# Interface chemistry of an antibody Fv against a Novacetimonas DUF4298 protein

An aspartate, set in a helix beside a histidine and one turn from an arginine, is the most distinctive residue of this site on the DUF4298 domain-containing protein from Novacetimonas. All structures here are modelled, so every effect on binding is a prediction rather than a measurement.

Target sequence: MSSLDETFEQMQQFNRSLEEFSDVLSSTLVELTRFHDEAMAAWDNDQSSMRYNASWQELSEALNLWSTQDAPAYREFIAEKLAILEEYMEAGQ

Starting Fv: VH: QVQLKQSGPGLVQPSQSLSITCTVSGFSLTNYNVHWVRQSPGKGLEWLGVIQADGSTTYNTPFTSRLSINKDNSKSQVFFKMNSLQSNDTAIYYCARSIPGGRYWLDYWGQGTLVTVSA VL: DILLTQSPVILSVSPGERVSFSCRASQSIIEYLHWYQQRTNGSPRLLIKYADELLSGIPSRFSGSGSGTDFTLSINSVESEDIADYYCQQAVQSPLTFGAGTKLELK

A model of the two together, with the target as the first chain:
């Protein structure tokens, strides 16, 4: 296996692993969001519940942003580089 | 029983201001967010902004210069004001609620206020 | 802003038929998609939150599915009271945005 073949394979494996991680993160975030909704509905609003909610909003916004924008953008970047590398490998043997 | 009841004018002259009061019952404004959404033939359902349980506001970018949302928790009232109306602001305006921590699913809506901006 | 594209614009059906409504997002919205029903002269009514969670009091003939960018609302046996406009709404980011709607009508 050439070093270009090995590089191509490693980049593919990285991209698949990133996709799998992103899927698990997304489904877990939705589940946590459902539990958070129930907690807030059951909690009479006070200073503690407002602090808890603000902390959750910061965390969930950061993770949702990564999941919807950063991870997909990086996977697309990797896919573009894989296509270029594959073209090189075909042209050079 | 959760209700949102809206009042305010139906006919508005160009360049004038729109004021709508949303009076809520069956829940406390200290525990829920109130959103404003309008519906027009040209743009469909369009989110305008929200006043949160804690009183903070967020407005949709095109409206930030002319939209103001306020509330009085003790009166269970939310006040919507939009300035400088034009004919393309003709729409049905709704208030709707969401829980403070949720991903803004709007579970109860007001009956709507038809606003017509005369030419 | 996240664009939600609903298709078709109009669904014409007979009572008892199964129907599906499509909502496609311009970027991933995870499962933060909500469905609303609006009857003539009525206000929007929340049917489904988080893509697949039916609200209390909504008939079980309604269901939702999907994640990422492709979402479906289904009615497994249409009743005359289901004649309405149906809208999807994303809640992954501000501003909240709605689809243009799909009209369900009797054939």
């Amino acid at each position: 296996m050439s070093s270009l073949d090995e590089t191509f394979e490693q980049m593919q494996q990285f991209n698949r692993s990133l996709e799998e991680f992103s899927d698990v993160l997304s489904s877990t975030l939705v589940e946590l969001t459902r539990f958070h909704d129930e907690a807030m509905a059951a909690w009479d609003n006070d200073q503690s519940s407002m602090r808890y909610n603000a902390s959750w909003q910061e965390l969930s916004e950061a993770l949702n942003l990564w999941s919807t924008q950063d991870a997909p953008a990086y996977r697309e970047f990797i896919a573009e580089k894989l296509a270029i590398l594959e073209e090189y490998m075909e042209a050079g043997q | 029983q959760v209700q949102l009841k809206q009042s305010g004018p139906g006919l508005v002259q160009p360049s004038q201001s729109l004021s709508i009061t949303c009076t809520v019952s069956g829940f406390s404004l200290t525990n829920y967010n109130v959103h404003w959404v309008r519906q027009s033939p040209g743009k469909g359902l369009e989110w305008l902004g929200v006043i949160q349980a804690d009183g903070s506001t967020t407005y949709n970018t095109p409206f930030t210069s002319r939209l103001s949302i306020n509330k009085d928790n003790s009166k269970s009232q939310v006040f919507f004001k939009m300035n400088s109306l034009q004919s393309n602001d003709t729409a049905i305006y709704y208030c709707a609620r969401s829980i403070p921590g949720g991903r803004y699913w709007l579970d109860y809506w007001g009956q709507g206020t038809l606003v017509t901006v005369s030419a | 802003d996240i664009l939600l594209t609903q298709s078709p614009v109009i669904l014409s059906v007979s009572p008892g038929e199964r129907v599906s409504f499509s909502c496609r997002a311009s970027q991933s919205i995870i499962e933060y998609l909500h469905w609303y029903q609006q009857r003539t002269n009525g206000s929007p009514r929340l049917l489904i939150k988080y893509a697949d969670e039916l609200l209390s009091g909504i008939p079980s003939r309604f269901s939702g599915s999907g994640s990422g960018t492709d979402f479906t609302l289904s009615i497994n046996s249409v009743e005359s009271e289901d004649i309405a406009d149906y809208y999807c709404q994303q809640a992954v980011q501000s501003p909240l945005t709605f689809g243009a709607g799909t009209k369900l009508e009797l054939k």

Binder residues carry H: or L: for the heavy or light chain, and target residues have no prefix. Numbering is sequential along each chain. Each trial modifies the best design so far, called the current lead. The starting Fv has no reliable placement on the target, so its contacts cannot be assigned.

## CDR-H1, CDR-H2 and the light-chain tyrosines

Trial 1 combines H:T30Y/L:Y50R, placing a ring in CDR-H1 and a positive charge in CDR-L2. The result is a predicted loss. The complex remains uncertain, and neither substitution can be singled out.

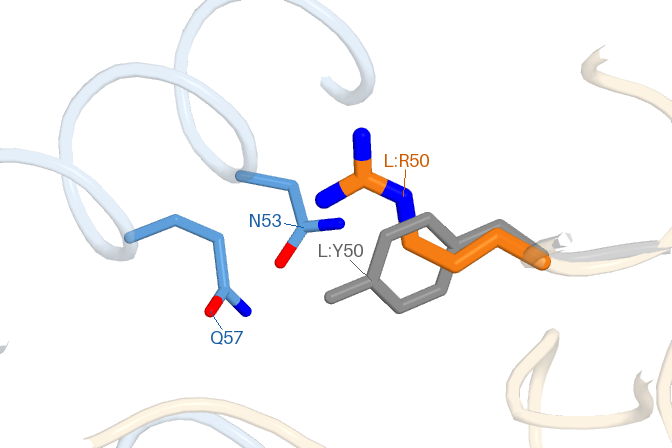
L:Y50R near Asn53 and Gln57, with the old binder laid onto the new pose, the old side chain in gray, the new in orange and target residues in blue. In every panel, a dashed line is a polar contact in that particular model; the text counts only contacts that most of the models share.

Trial 2, H:D54Y, exchanges a CDR-H2 carboxylate for a phenol. A loss is predicted, with no dependable interface to explain it.

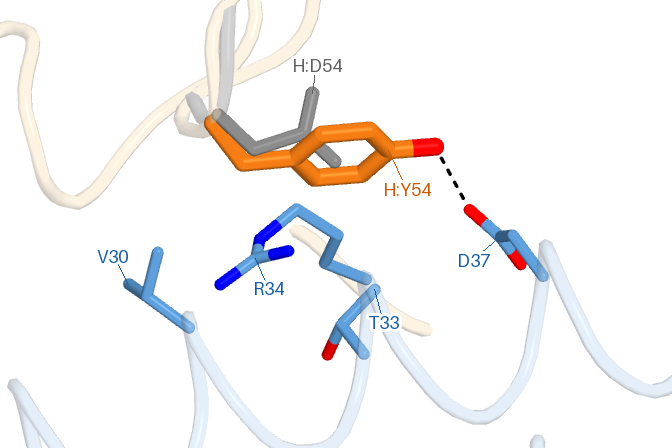
H:D54Y near Val30, Thr33, Arg34 and Asp37, with the old binder laid onto the new pose.

Trial 3 makes a small polar residue of CDR-H1 hydrophobic through H:T30L. Predicted binding is essentially unchanged. The placement stays unresolved, and the threonine is retained.

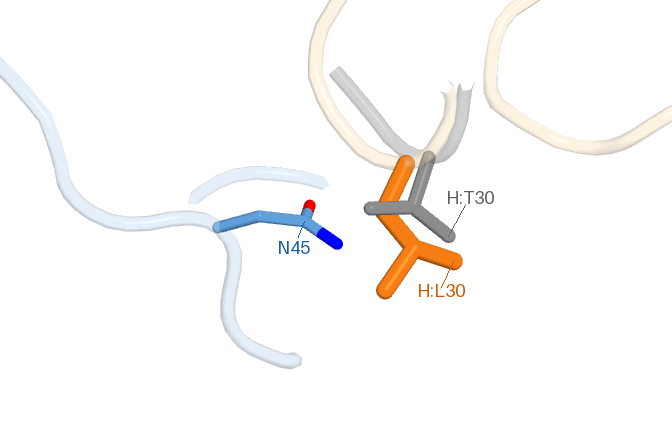
H:T30L near Asn45.

Trial 4, L:Y50F, removes a hydroxyl from CDR-L2. This gives a predicted loss, again without a settled orientation, and the starting Fv remains the current lead.

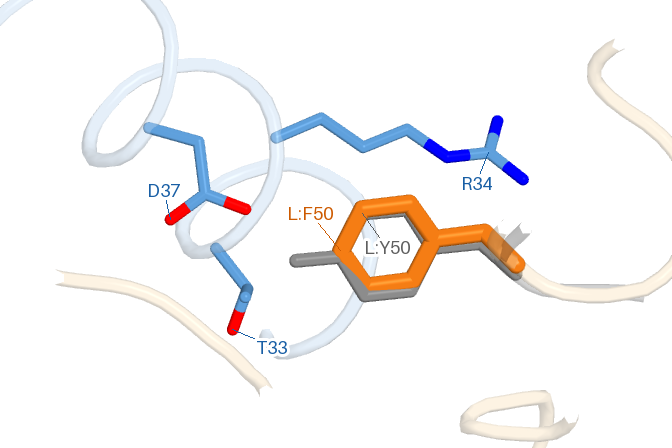
L:Y50F near Thr33, Arg34 and Asp37.

Trial 5, L:Y32F, removes a hydroxyl from CDR-L1. A predicted gain makes this the current lead. The Fv now adopts a defined pose, with L:Phe32 resting against Leu29, Val30 and Thr33. This largely nonpolar helical patch probably suits a ring that has no hydroxyl to strip of water.

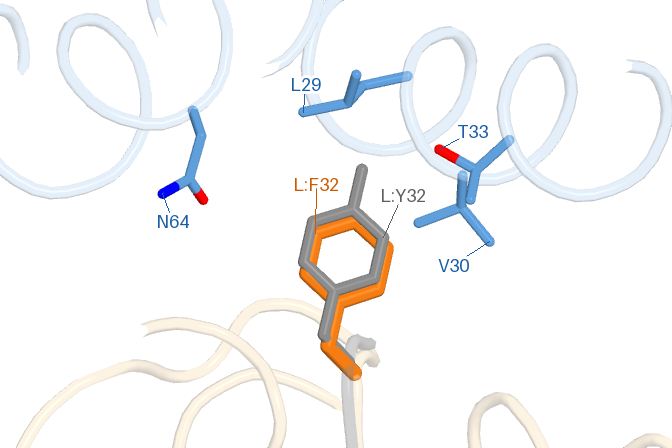
L:Y32F near Leu29, Val30, Thr33 and Asn64.

## CDR-H3 and CDR-L1 along the helices

Trial 6 introduces H:G101S/H:R103G/L:I30L. In the current lead, the H:Gly101 backbone hydrogen-bonds to Trp56, and L:Ile30 lies against Ser26 and Thr68. H:Arg103 hydrogen-bonds to the side chain and backbone of Ser60, forms a salt bridge with Glu61 and leans on Asn64. The combination yields a predicted loss.

H:Ser101 lies against Asp37 and hydrogen-bonds to it, H:Gly103 only grazes Thr33 and Asp37, and L:Leu30 meets Ser67 and Thr68. Elsewhere, H:Gln52 gains a bond to Gln57 and L:Val92 settles against Asn64, while L:Phe32 leaves Leu29. The new contacts may not repay the loss of the arginine's polar network, although its contribution is not isolated.

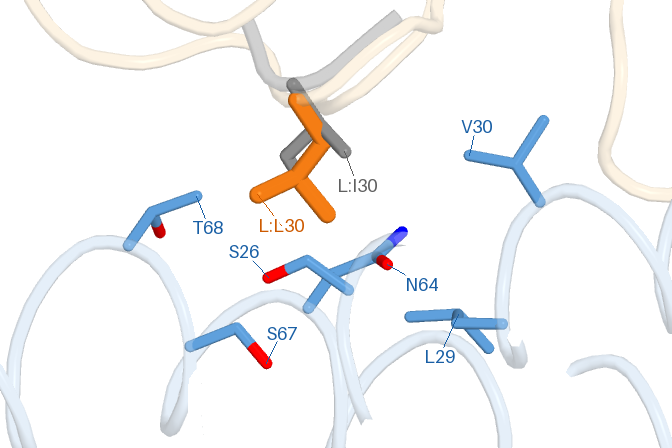
L:I30L near Ser26, Leu29, Ser67 and Thr68.

Trial 7, H:G101L/H:R103N, enlarges the glycine beside Trp56 and shortens the residue reaching Ser60 and Glu61. The predicted loss is large, and the pose becomes unreliable. Leucine may crowd the loop, while asparagine lacks the reach and charge of arginine.

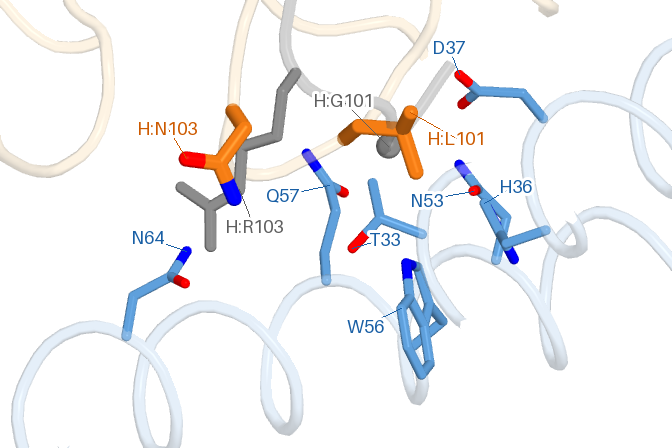
H:G101L/H:R103N near His36, Asp37, Trp56 and Gln57.

Trial 8 applies L:E31I to a glutamate that lies against Val30. A large predicted loss follows, leaving no trustworthy contacts. A neighboring valine does not guarantee that a hydrophobic residue will fit: the branching of isoleucine or its lack of a polar tip may be unsuitable here.

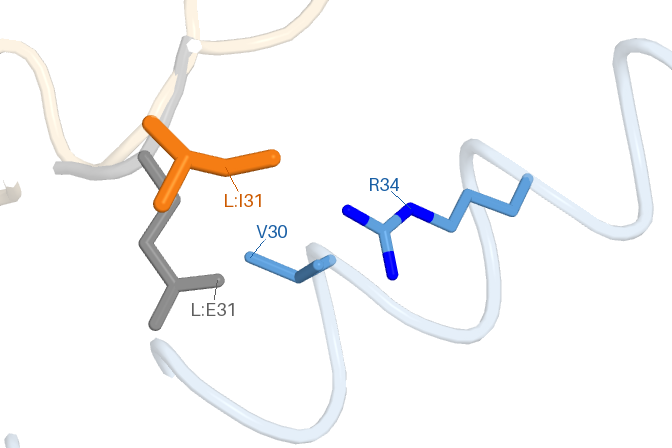
L:E31I near Val30 and Arg34.

Trial 9, H:I99A/H:R103K, trims the isoleucine touching Asp37 and replaces the arginine paired with Glu61. The pair brings a predicted loss. H:Ala99 has no persistent contact, and H:Lys103 touches Thr33 and bonds to Ser60 without the salt bridge. The H:Pro100 backbone gains a bond to Asn53 and L:Val92 rests against Asn64, but H:Asn31 loses its bond to the Asn45 backbone. Reduced packing, the altered polar network or both could be responsible.

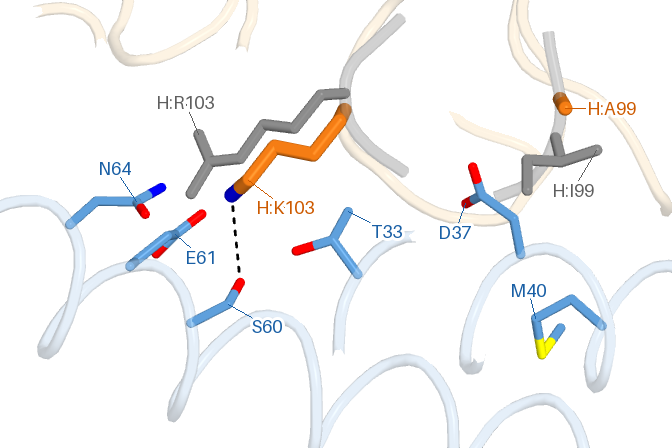
H:I99A/H:R103K near Thr33, Asp37, Ser60 and Glu61.

Trial 10, H:G101A/L:F32I, adds a methyl group beside Trp56 and replaces the ring covering Leu29, Val30 and Thr33. Predicted binding falls sharply, and the Fv is no longer clearly placed. Alanine may restrict the loop, or isoleucine may fit the patch less well than a flat ring.

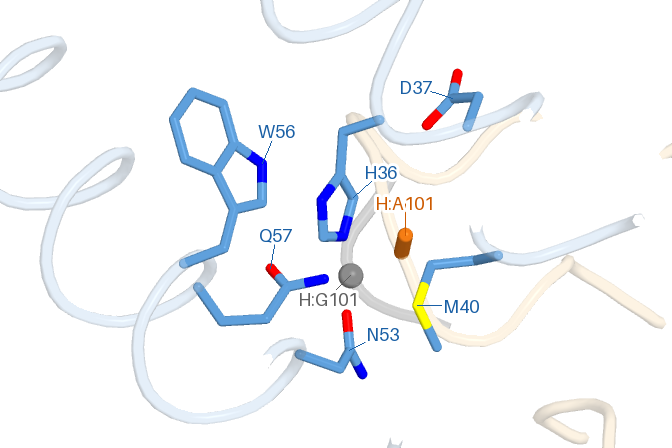
H:G101A near His36, Asn53, Trp56 and Gln57.

## The surroundings of Arg34 and Thr68

Trial 11 combines H:I99V/L:S28L/L:E53D. Beforehand, H:Ile99 rests on Asp37, L:Ser28 brushes Thr68, and L:Glu53 forms a salt bridge with Arg34. The outcome is a predicted gain, and all three substitutions are carried forward. L:Leu28 lies against Thr68 and Pro72, L:Asp53 preserves the salt bridge, and H:Val99 lightly contacts Asp37, Met40 and Ala41. The leucine's added nonpolar contact is a plausible contributor, but its effect cannot be separated from the others.

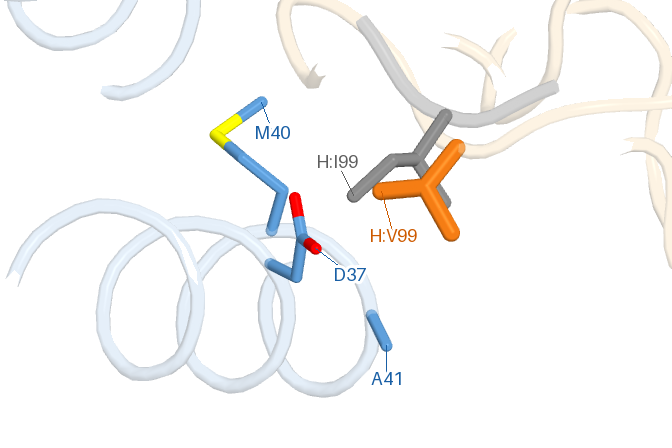
H:I99V near Asp37, Met40 and Ala41.

Trial 12, L:E31K, reverses the charge of the residue against Val30. With a predicted gain, it becomes the current lead. Lysine keeps the Val30 contact, yet it brings positive charge close to Arg34, and L:Tyr50 loses a backbone hydrogen bond to that arginine. These contacts do not explain the gain. Since glutamate and lysine both fare better than isoleucine, a flexible chain with a charged tip may suit the position.

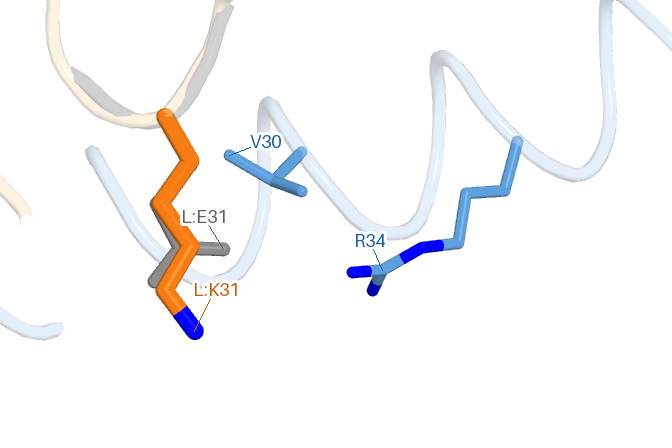
L:E31K near Val30 and Arg34.

## The CDR-H3 glycines and the light-chain rings

Trial 13, H:G102Y/L:F32N, changes a glycine that skims His36 and Asp37, together with the phenylalanine on the Leu29 patch. A large loss is predicted, and no clear pose survives. Tyrosine may be too bulky for the loop, and asparagine would offer little to the nonpolar patch.

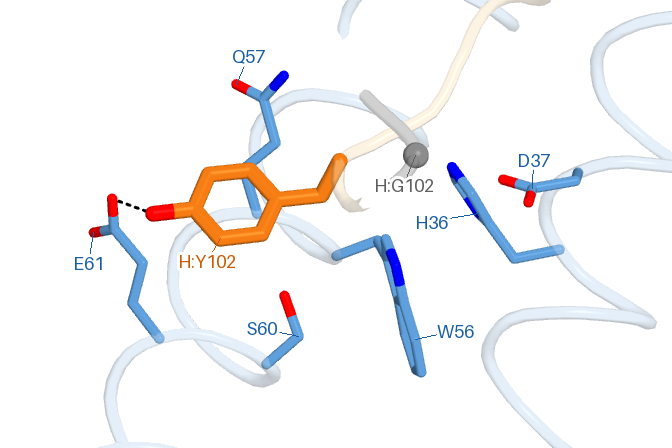
H:G102Y near His36, Asp37, Trp56 and Ser60.

Trial 14 makes H:G101S alone, at a glycine now in loose contact with His36, Asn53, Trp56 and Gln57. The prediction is about level, so glycine stays. Serine brushes His36, Asp37, Asn53 and Gln57, while the H:Pro100 backbone switches its hydrogen bond from His36 to Asn53. A small polar residue thus seems tolerated, which hints that the loss in trial 6 stems from its other substitutions, although the background differs.

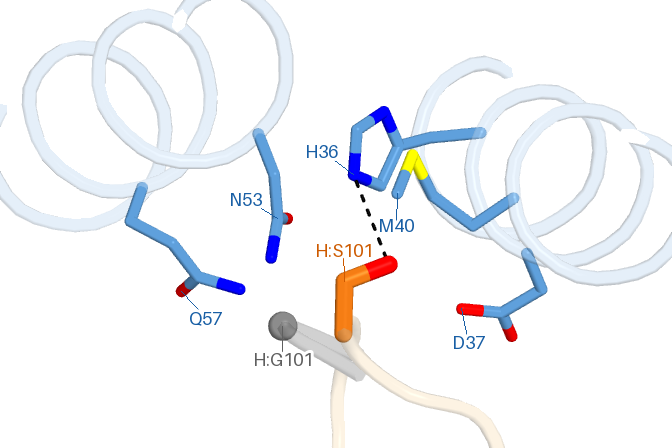
H:G101S near His36, Asp37, Asn53 and Gln57.

Trial 15 introduces L:F32N/L:Y50F. L:Phe32 covers Leu29, Val30 and Thr33, while L:Tyr50 lies along Thr33, Arg34 and Asp37 and hydrogen-bonds to the aspartate. Together the substitutions cause a large predicted loss, with an indeterminate pose. Removing the ring at L:32 probably sacrifices nonpolar packing, and phenylalanine at L:50 has no hydroxyl to offer Asp37. Trial 4, where L:Y50F stands alone, also points to a role for that hydroxyl.

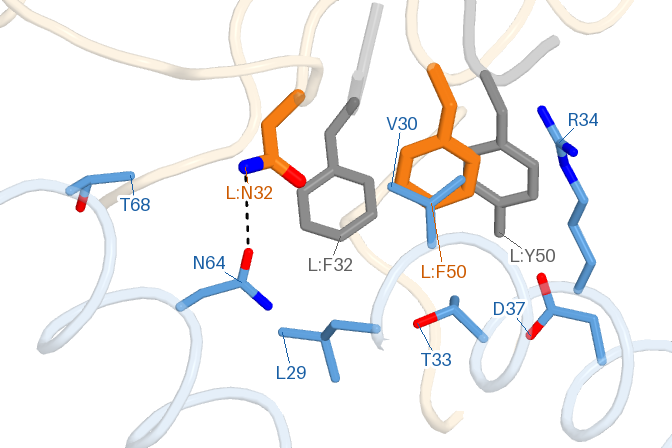
L:F32N/L:Y50F near Leu29, Val30, Thr33, Arg34 and Asp37.

## The Asn45 loop and the light-chain contact surface

Trial 16 makes H:P100N/L:V92N. H:Pro100 rests on Met40 and bonds through its backbone to His36, while the backbone of L:Val92, in CDR-L3, bonds to Asn64. A gain is predicted, and both substitutions enter the current lead.

H:Asn100 keeps the Met40 contact and hydrogen-bonds to Asn45 in place of His36, and L:Asn92 bonds to Asn64. H:Val99 settles against Ala41 and the H:Gly101 backbone bonds to Gln57, while H:Arg103 gives up its Asn64 contact and its bond to the Ser60 backbone. Amides can both donate and accept hydrogen bonds, which may suit the target's asparagines, but neither substitution is tested alone.

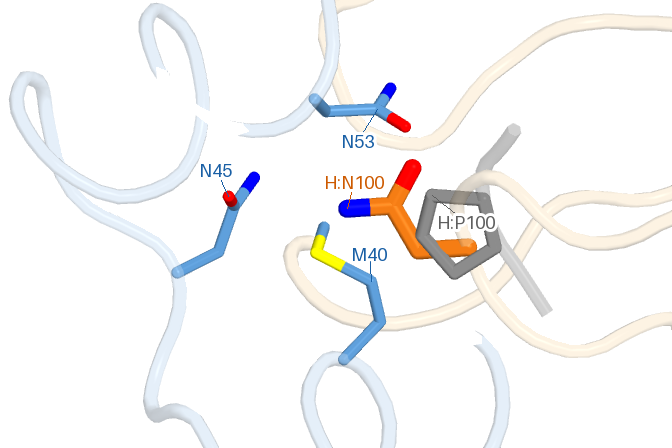
H:P100N near Met40, Asn45 and Asn53.

Trial 17, L:I30L/L:Y50N, alters the isoleucine against Ser26 and Thr68 and the tyrosine bonded to Asp37. The result is a large predicted loss, and contacts can no longer be assigned. Asparagine is probably too short to reproduce the tyrosine's packing and hydrogen bond, though the different branching of leucine may also matter.

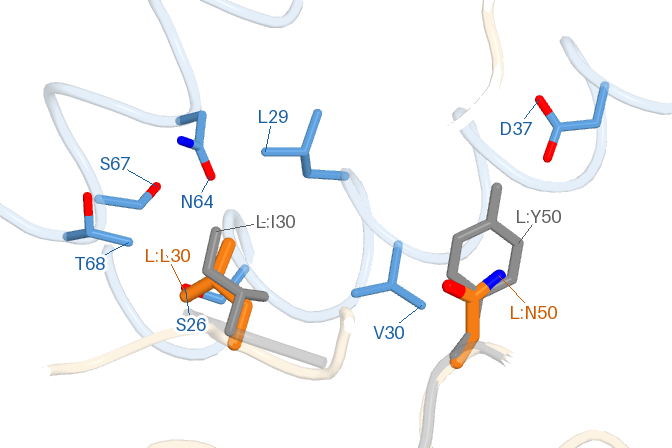
L:I30L/L:Y50N near Ser26, Val30, Asp37 and Thr68.

## The assembled interface

The best design overall comes from trial 16 and carries H:I99V/H:P100N/L:S28L/L:E31K/L:Y32F/L:E53D/L:V92N. It shows a large predicted gain over the start, and its interface is modelled with confidence.

Final Fv: VH: QVQLKQSGPGLVQPSQSLSITCTVSGFSLTNYNVHWVRQSPGKGLEWLGVIQADGSTTYNTPFTSRLSINKDNSKSQVFFKMNSLQSNDTAIYYCARSVNGGRYWLDYWGQGTLVTVSA VL: DILLTQSPVILSVSPGERVSFSCRASQLIIKFLHWYQQRTNGSPRLLIKYADDLLSGIPSRFSGSGSGTDFTLSINSVESEDIADYYCQQANQSPLTFGAGTKLELK

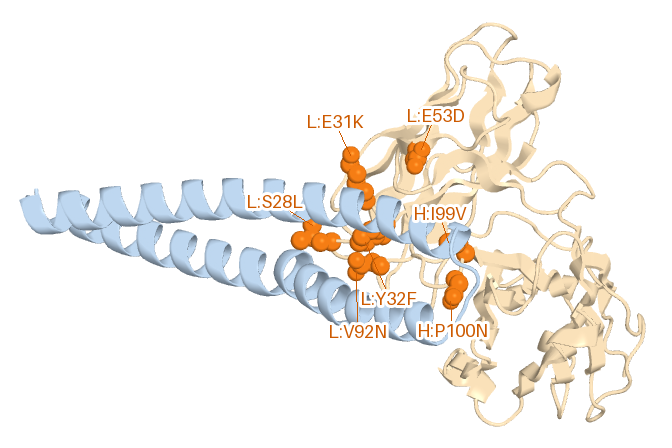
The whole final complex, with the target in pale blue, the binder in pale orange and side chains that differ from the start as orange spheres.

The predictions favor a binder that covers the helical surface with nonpolar side chains: phenylalanine at L:32 over Leu29, Val30 and Thr33, isoleucine at L:30 against Ser26 and Thr68, and leucine at L:28 against Thr68 and Pro72. Asp37 is met by aromatic hydrogen-bond donors, L:Tyr50 and H:Trp105, with H:Val99 alongside. Arg34 pairs with the carboxylates of L:Asp52 and L:Asp53, while lysine is the best residue tried at L:31.

The remaining contacts are mainly polar. H:Thr30, H:Asn31 and H:Asn100 engage Asn45, the H:Gly101 backbone meets Gln57, H:Arg103 reaches Ser60, and L:Asn92 bonds to Asn64. The roles of H:Asn31, H:Trp105 and L:Asp52 rest on modelled contacts alone, since none is varied.

The predictions disfavor isoleucine at L:31 and removal of the L:Tyr50 hydroxyl. On the weaker evidence of combined substitutions, they also argue against losing the ring at L:32, shortening H:Arg103, or placing bulky side chains at H:101 and H:102.